# Designing an antibody against TD and POZ domain-containing protein 1

A tryptophan on a strand rich in acidic residues marked the binding site on TD and POZ domain-containing protein 1, from Nephilidae spiders. The binder was an antibody Fv. All structures and binding changes here were computed, not measured.

Target sequence: MSGENSDKEYEFIIWWNIENYRYCWQRYGEELVSPIFAATSMENTKWRLILYPAGRSKENYIGCYLNREKDNGPESIEIDYVLEILGSDGSVLGKMHEAKREFEKEDNWGDSEFVERTRVLQFEKKNNIFPVNTLTVRCRMRR

Starting design: VH: EVQLVESGGGLVQPGGSLRLSCAASGFIFGFFMMVWVRQAPGKGLEWVAFIKEKGNRKYYADTMKGRFTISRDNSKNTLYLQMNSLRAEDTAVYYCTRGDQSGPFPDVWGQGTLVTVSS VL: DIQMTQSPSSLSASVGDRVTITCSASSSVTRVYWYQQKPGKSPKPWIYRTSNLESGVPSRFSGSGSGTDFTLTISSLQPEDFATYYCQHFRGYRYTFGQGTKVEIK

Backbone model:
Amino acid sequence: MSGENSDKEYEFIIWWNIENYRYCWQRYGEELVSPIFAATSMENTKWRLILYPAGRSKENYIGCYLNREKDNGPESIEIDYVLEILGSDGSVLGKMHEAKREFEKEDNWGDSEFVERTRVLQFEKKNNIFPVNTLTVRCRMRR
Amino acid sequence: EVQLVESGGGLVQPGGSLRLSCAASGFIFGFFMMVWVRQAPGKGLEWVAFIKEKGNRKYYADTMKGRFTISRDNSKNTLYLQMNSLRAEDTAVYYCTRGDQSGPFPDVWGQGTLVTVSS
Amino acid sequence: DIQMTQSPSSLSASVGDRVTITCSASSSVTRVYWYQQKPGKSPKPWIYRTSNLESGVPSRFSGSGSGTDFTLTISSLQPEDFATYYCQHFRGYRYTFGQGTKVEIK
Repeated sequence: MSGENSDKEYEFIIWWNIENYRYCWQRYGEELVSPIFAATSMENTKWRLILYPAGRSKENYIGCYLNREKDNGPESIEIDYVLEILGSDGSVLGKMHEAKREFEKEDNWGDSEFVERTRVLQFEKKNNIFPVNTLTVRCRMRR
Repeated sequence: EVQLVESGGGLVQPGGSLRLSCAASGFIFGFFMMVWVRQAPGKGLEWVAFIKEKGNRKYYADTMKGRFTISRDNSKNTLYLQMNSLRAEDTAVYYCTRGDQSGPFPDVWGQGTLVTVSS
Repeated sequence: DIQMTQSPSSLSASVGDRVTITCSASSSVTRVYWYQQKPGKSPKPWIYRTSNLESGVPSRFSGSGSGTDFTLTISSLQPEDFATYYCQHFRGYRYTFGQGTKVEIK
């Protein structure tokens, strides 16, 4: 991709696969969370991904966030990160990145308007008949 | 309809105190960070303070630190700004605004409430 | 802290003119936000994440930029566009606004 700066080598890449996500749709404001993962090379900080399948700020959008957990690392850590939502065929349905974002413990950042909800549902309906509907959230992180 | 309505502005003497309120409606108040921004007459926008969704963390511009206290009551959908030790330079319209963690953007603004600190 | 400097502080232009407002950051930032404010009114969200128009913003507006330099452009100025425009950034749990650019009728 021309002009993209997000393809540089990242310290951590995590893949969160959500099987049959059509059956996991939460109500507006309800979150779906990944397992905690530890970023050993990033001062042993701990993280998880958060998805709002039915929206957090706007009901017609999926929200996607990187959450810093309670950990024994520094009070604040500054990172570059990329969040992506991939369809079952691997295509990118939504993407955002931030550089030099500070994360205090137990705080999160991301995008409340990450991708339109209907666009994701229509994409999977068009490309998948039954019952395999895997939605993947990918996070790439570096200092 | 998303709305923010400020109240509590008025005329106050230097060294005095004033408490501003902001009533929120049309959205789930506890999902959002809230922000105070002010604008002195004829001047630009200046950030005052913001408060996290649960009220557990508060952040202030350096010039307000120690004099102003931001707070919220999520059960009443209300944001507050307690202003103490007021100075003439605090004269401004104070706006209640809504932010979030999407790359913070004061995306809903109230009409503002005027605070005049007479010298 | 990042300082946001807008240029020009004011400008005079005629209806139909192309207008460009710049916002320069003291160090590299990922994205900026723009607001429109008319006299006596609250600021309105205008452009988010550098280039995305808020709902209801006319397509004659555009935003662009990266690094330290960002622009708001009005391709053909209309009477309702005379206002003050502010850029904004958030970093380190702090908000920073530019000083504003007033667009006036010539």

Numbering is sequential along each chain. Antibody residues are labelled heavy or light, and all others are the target's.

In the starting model, heavy Met33, heavy Gln101, heavy Pro104, light Phe90 and light Tyr93 surrounded that tryptophan, Trp109. Each mutant was made from the best design so far.

## Heavy Pro104 to Ala, light Tyr48 to Ser, light Arg49 to His

Heavy Pro104 in CDR-H3 rested on Trp109, light Tyr48 in the framework grazed Glu113, and light Arg49 in CDR-L2 paired with Asp111. Predicted affinity decreased sharply. The mutant could not be placed reliably, so contacts offered no explanation.

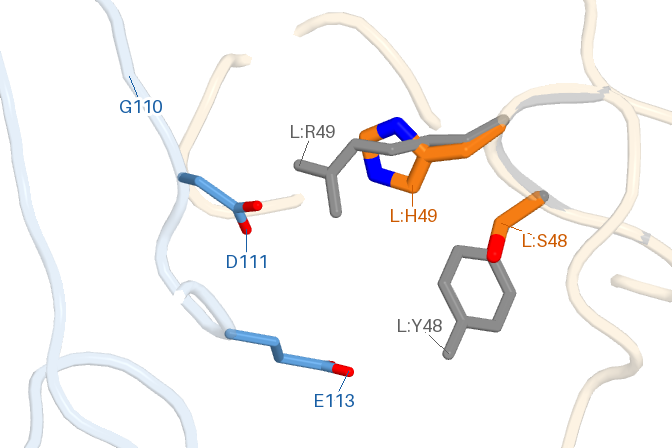
Light Arg49 to His and Tyr48 to Ser are overlaid on the earlier pose near Asp111 and Glu113, with old side chains gray, new ones orange and target residues blue. In every panel, a dashed line is a polar contact in that particular model; some don't hold up in repeat predictions, and the text doesn't count them.

## Heavy Glu53 to Asp, Ser102 to Thr and Pro104 to Glu

Heavy Glu53 in CDR-H2 formed a salt bridge with Arg56. In CDR-H3, heavy Ser102 hydrogen-bonded to Ser112 and heavy Pro104 touched Trp109. These mutations were predicted to impair binding severely. The Arg56 bridge survived, but the pose shifted and bonds to Ser112 disappeared. Heavy Glu104 paired with Arg101 yet sat near Glu98, perhaps trading ring packing for repulsion.

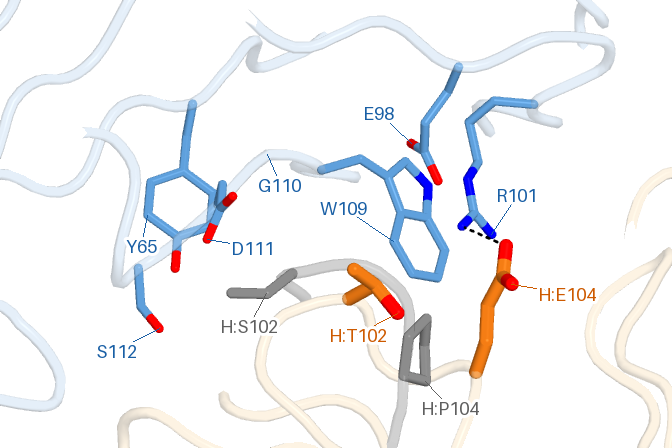
Heavy Ser102 to Thr and Pro104 to Glu are shown with Glu98, Arg101, Trp109 and Ser112.

## Heavy Asp100 to Val and Gly103 to Leu

Within CDR-H3, heavy Asp100 hydrogen-bonded to Ser112, while heavy Gly103 brushed Glu98, Arg101 and Gly110. Predicted affinity decreased. Neither hydrophobic replacement found a firm contact, probably leaving nothing to offset lost bonds to Ser112 and, from heavy Gln101, to Arg56.

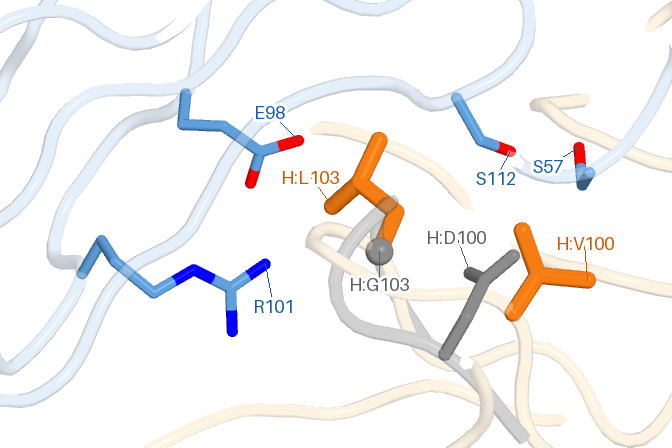
Heavy Asp100 to Val and Gly103 to Leu appear beside Glu98, Arg101 and Ser112.

## Heavy Ser102 to Asp, light Arg31 to Pro

Heavy Ser102 contacted Asp111 and Ser112, and light Arg31 in CDR-L1 engaged Glu98 and the His97 backbone. A large decrease in predicted affinity followed. The pose moved, the proline made no lasting contact, and the aspartate bonded to Ser112 but lay against Asp111. Repulsion and the lost salt bridge may both have contributed.

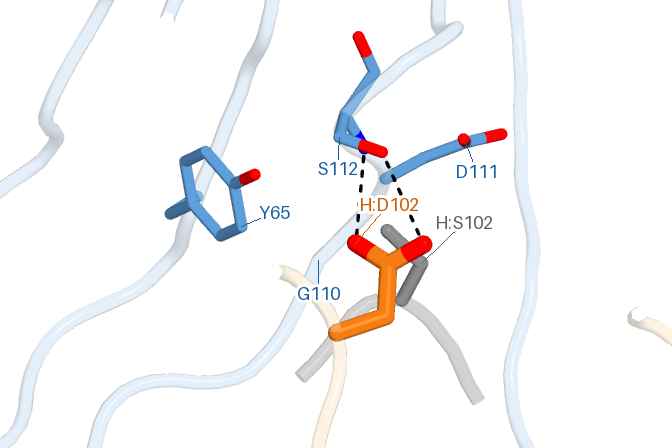
Heavy Ser102 to Asp is shown with Asp111 and Ser112.

## Heavy Phe31 to Val and Pro104 to Tyr

Heavy Phe31 in CDR-H1 lay against Gly29 and bonded to Arg56 through its backbone, while heavy Pro104 met Trp109. The pair was predicted to impair binding greatly. No dependable pose emerged, leaving the cause uncertain.

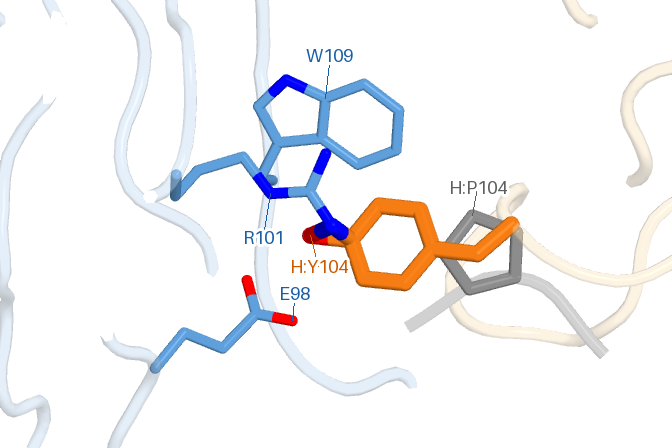
Heavy Pro104 to Tyr is drawn with Glu98, Arg101 and Trp109.

## Light Thr30 to Ile and Tyr93 to Met

Light Thr30 in CDR-L1 bonded to the Ala99 backbone. Light Tyr93 in CDR-L3 lay along the acidic strand, hydrogen-bonding to Asp107 and the Glu104 backbone. Predicted affinity decreased. Isoleucine packed against His97 through Ala99, and methionine against Arg101, Glu102 and Trp109, but this apparently could not replace the hydrogen bonds.

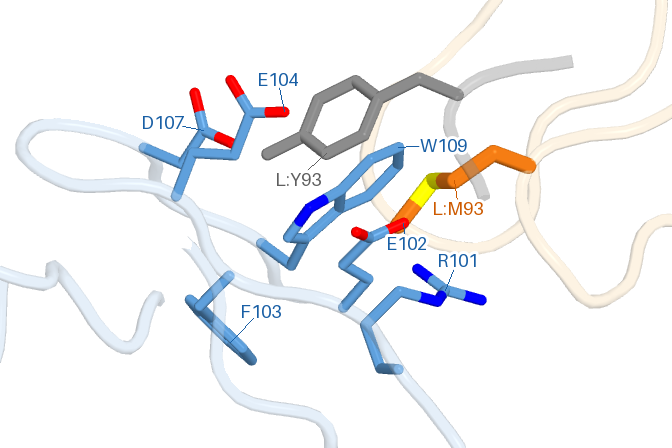
Light Tyr93 to Met appears with Glu102, Glu104, Asp107 and Trp109.

## Heavy Tyr59 to Gly, light Gly92 to Leu

Heavy Tyr59 in CDR-H2 packed against Glu104 and hydrogen-bonded to it, while light Gly92 in CDR-L3 skimmed Glu102. This mutant's predicted affinity decreased steeply. Leucine reached Glu102, but the tyrosine's contacts vanished and the pose shifted. Broken CDR-H3 bonds to Arg56 and Ser112 plausibly added to the cost.

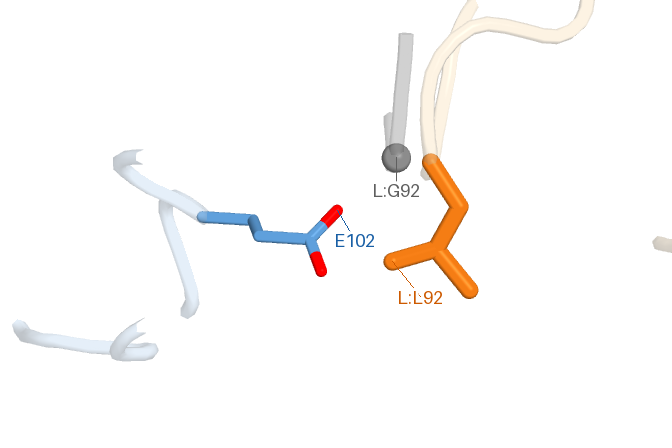
Light Gly92 to Leu is shown beside Glu102.

## Heavy Ser102 to Thr, light Arg49 to Lys, light Arg91 to Phe

Heavy Ser102 bonded to Ser112, light Arg49 paired with Asp111, and light Arg91 in CDR-L3 paired with Glu78. Together the mutations were predicted to impair binding badly. Lysine preserved its bridge and phenylalanine touched Lys100, so the missing links to Glu78 and Ser112 were likelier causes, along with heavy Tyr59 leaving Glu104.

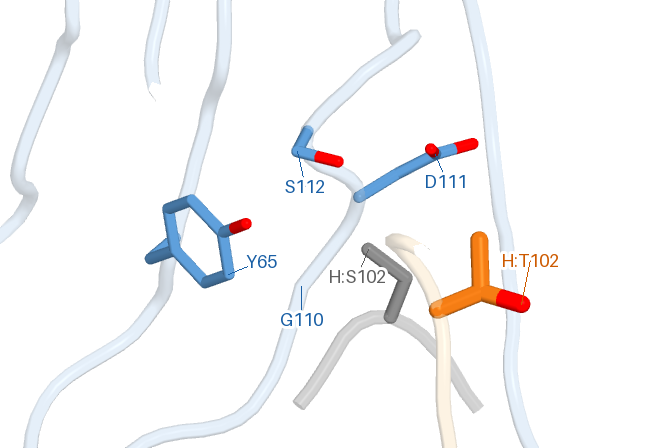
Heavy Ser102 to Thr is drawn near Asp111 and Ser112.

## Heavy Arg57 to Tyr and Ser102 to Thr

Heavy Arg57 in CDR-H2 bridged Glu75 and Glu104, and heavy Ser102 held Ser112. Predicted affinity decreased. Tyrosine offered a hydrogen bond to Glu75 and threonine only glancing contacts, probably a poor exchange for charge pairing and the serine's bond.

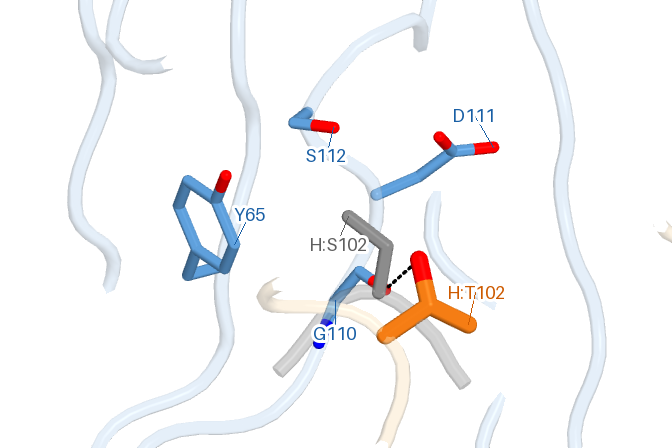
Heavy Ser102 to Thr appears with Gly110, Asp111 and Ser112.

## Heavy Gly30 to Arg and Gln101 to Asn

Heavy Gly30 in CDR-H1 had no stable partner. Heavy Gln101 in CDR-H3 touched Tyr65 and Trp109 and bonded to Arg56 and the Asn108 backbone. Predicted affinity increased, and both mutations were carried forward.

Asparagine kept those contacts and added hydrogen bonds to the Asn108 side chain and, backbone to backbone, Gly110. The shorter amide probably fitted better. The arginine found no partner, although its contribution was not tested separately.

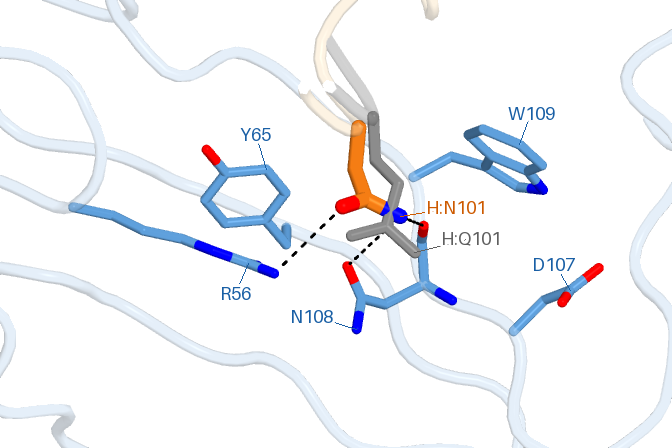
Heavy Gln101 to Asn is shown among Arg56, Tyr65, Asn108 and Trp109.

## Heavy Phe31 to Leu, heavy Gly103 to Thr, light Glu54 to Gln

In the best design so far, heavy Phe31 touched Gly29, Tyr52 and Arg56, and the heavy Gly103 backbone bonded to Arg101. Light Glu54 in CDR-L2 lacked a steady partner. Predicted affinity was essentially unchanged, and the mutations were not kept. The Tyr52 and Arg101 contacts disappeared, perhaps balanced by packing gained elsewhere on Glu104 and Asp107.

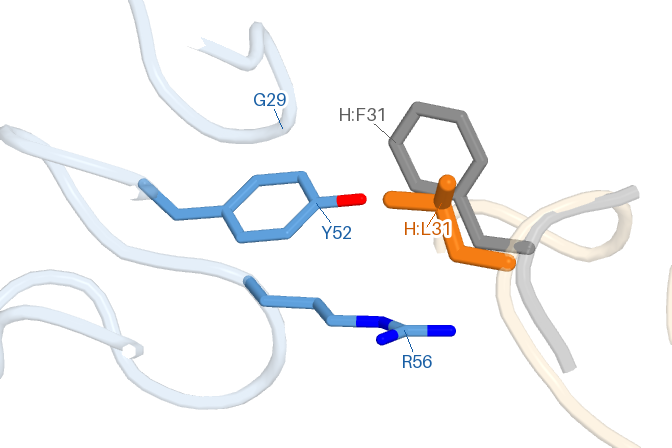
Heavy Phe31 to Leu is drawn with Gly29, Tyr52 and Arg56.

## Heavy Phe31 to Leu, light Arg91 to Lys, light Gly92 to Ser

Heavy Phe31 still touched Gly29, Tyr52 and Arg56. Light Arg91 now only grazed Glu102, to which the light Gly92 backbone bonded. This combination was predicted to improve binding and became the best design so far.

Lysine formed a salt bridge with Glu78, and serine added a side-chain hydrogen bond to Glu102, while leucine gave up Tyr52. The polar gains plausibly outweighed reduced Trp109 packing and a lost Asp111 bridge, though no mutation was isolated.

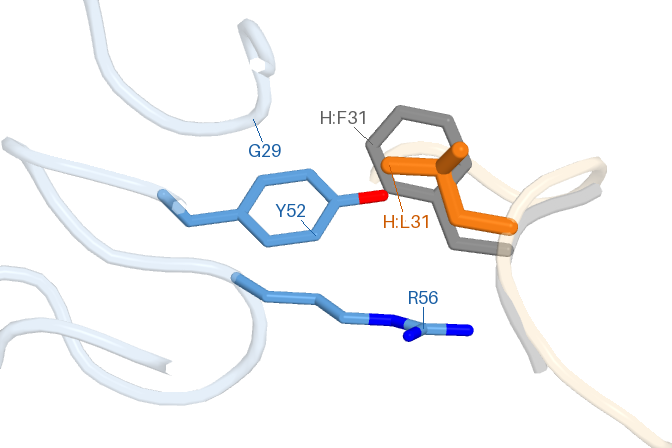
Heavy Phe31 to Leu appears beside Gly29, Tyr52 and Arg56.

## Heavy Arg98 to Met, light Ser92 to Ile, light Tyr93 to Trp

Heavy Arg98 in CDR-H3 brushed Ser57, and light Ser92 bonded to Glu102. Light Tyr93 bonded to Asp107 and the Glu102 and Glu104 backbones. Predicted affinity decreased. Methionine had no lasting contact, isoleucine kept only the backbone bond, and tryptophan packed against Glu104, Asp107 and Trp109 without hydrogen bonds. Losing both hydroxyls probably mattered.

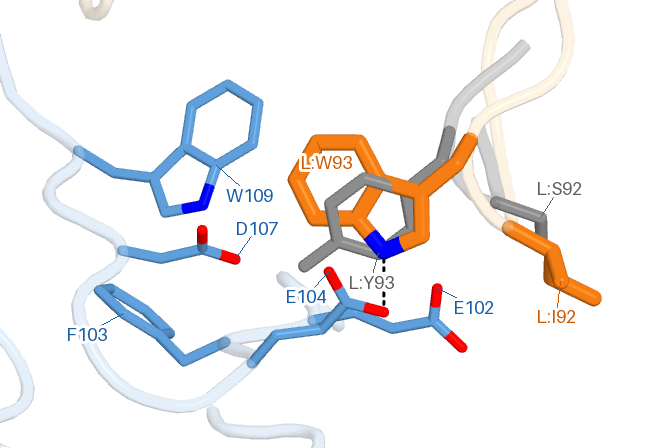
Light Tyr93 to Trp and Ser92 to Ile are shown with Glu102, Glu104, Asp107 and Trp109.

## Heavy Lys54 to Arg, light Tyr93 to Lys

Heavy Lys54 in CDR-H2 paired with Glu106, while light Tyr93 held Glu102, Glu104 and Asp107. The mutations were predicted to impair binding. Arginine kept the bridge, and the new lysine paired with Glu104 and Asp107. Complementary charge apparently did not replace the tyrosine's ring and its bonds to the target backbone.

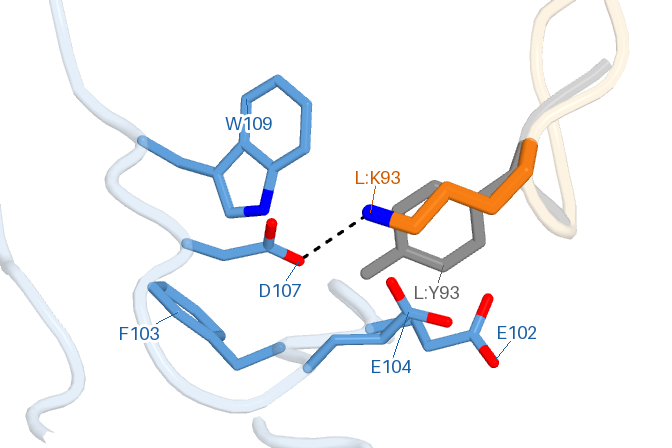
Light Tyr93 to Lys is drawn with Glu102, Glu104 and Asp107.

## The final design and what the predictions favored

The best design overall carried heavy Gly30 to Arg, Phe31 to Leu and Gln101 to Asn, plus light Arg91 to Lys and Gly92 to Ser. Its predicted affinity exceeded that of the start, and its interface was modelled with confidence.

Final design: VH: EVQLVESGGGLVQPGGSLRLSCAASGFIFRLFMMVWVRQAPGKGLEWVAFIKEKGNRKYYADTMKGRFTISRDNSKNTLYLQMNSLRAEDTAVYYCTRGDNSGPFPDVWGQGTLVTVSS VL: DIQMTQSPSSLSASVGDRVTITCSASSSVTRVYWYQQKPGKSPKPWIYRTSNLESGVPSRFSGSGSGTDFTLTISSLQPEDFATYYCQHFKSYRYTFGQGTKVEIK

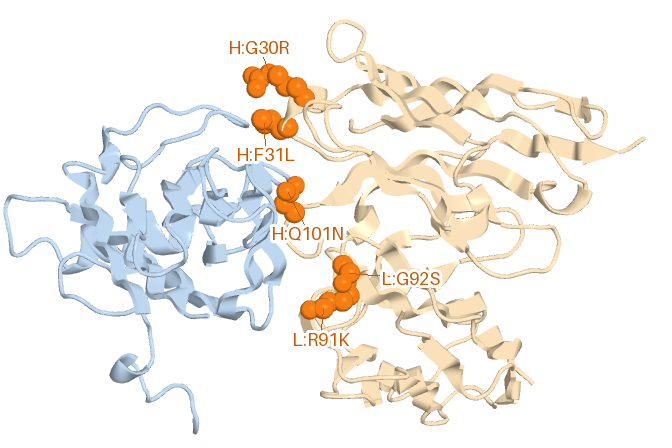
The final complex is shown with the target pale blue, the binder pale orange and mutated side chains as orange spheres.

Because mutations always came in groups, preferences at single positions remained inferences. The predictions favored positive side chains facing the target's acids: light Arg31 at Glu98, light Lys91 at Glu78, and heavy Arg57 at Glu75 and Glu104. They also favored compact hydrogen-bonding residues: heavy Asn101 at Arg56 and Asn108, heavy Asp100 and heavy Ser102 at Ser112, and light Ser92 at Glu102. Light Tyr93 supplied a ring and hydroxyl along the acidic strand, while heavy Met33 and heavy Pro104 provided nonpolar cover for Trp109.

Every mutant that replaced heavy Ser102, heavy Pro104 or light Tyr93 lost predicted affinity. The predictions also argued against adding acids beside Glu98 or Asp111, and against trading hydrogen bonds for hydrophobic bulk.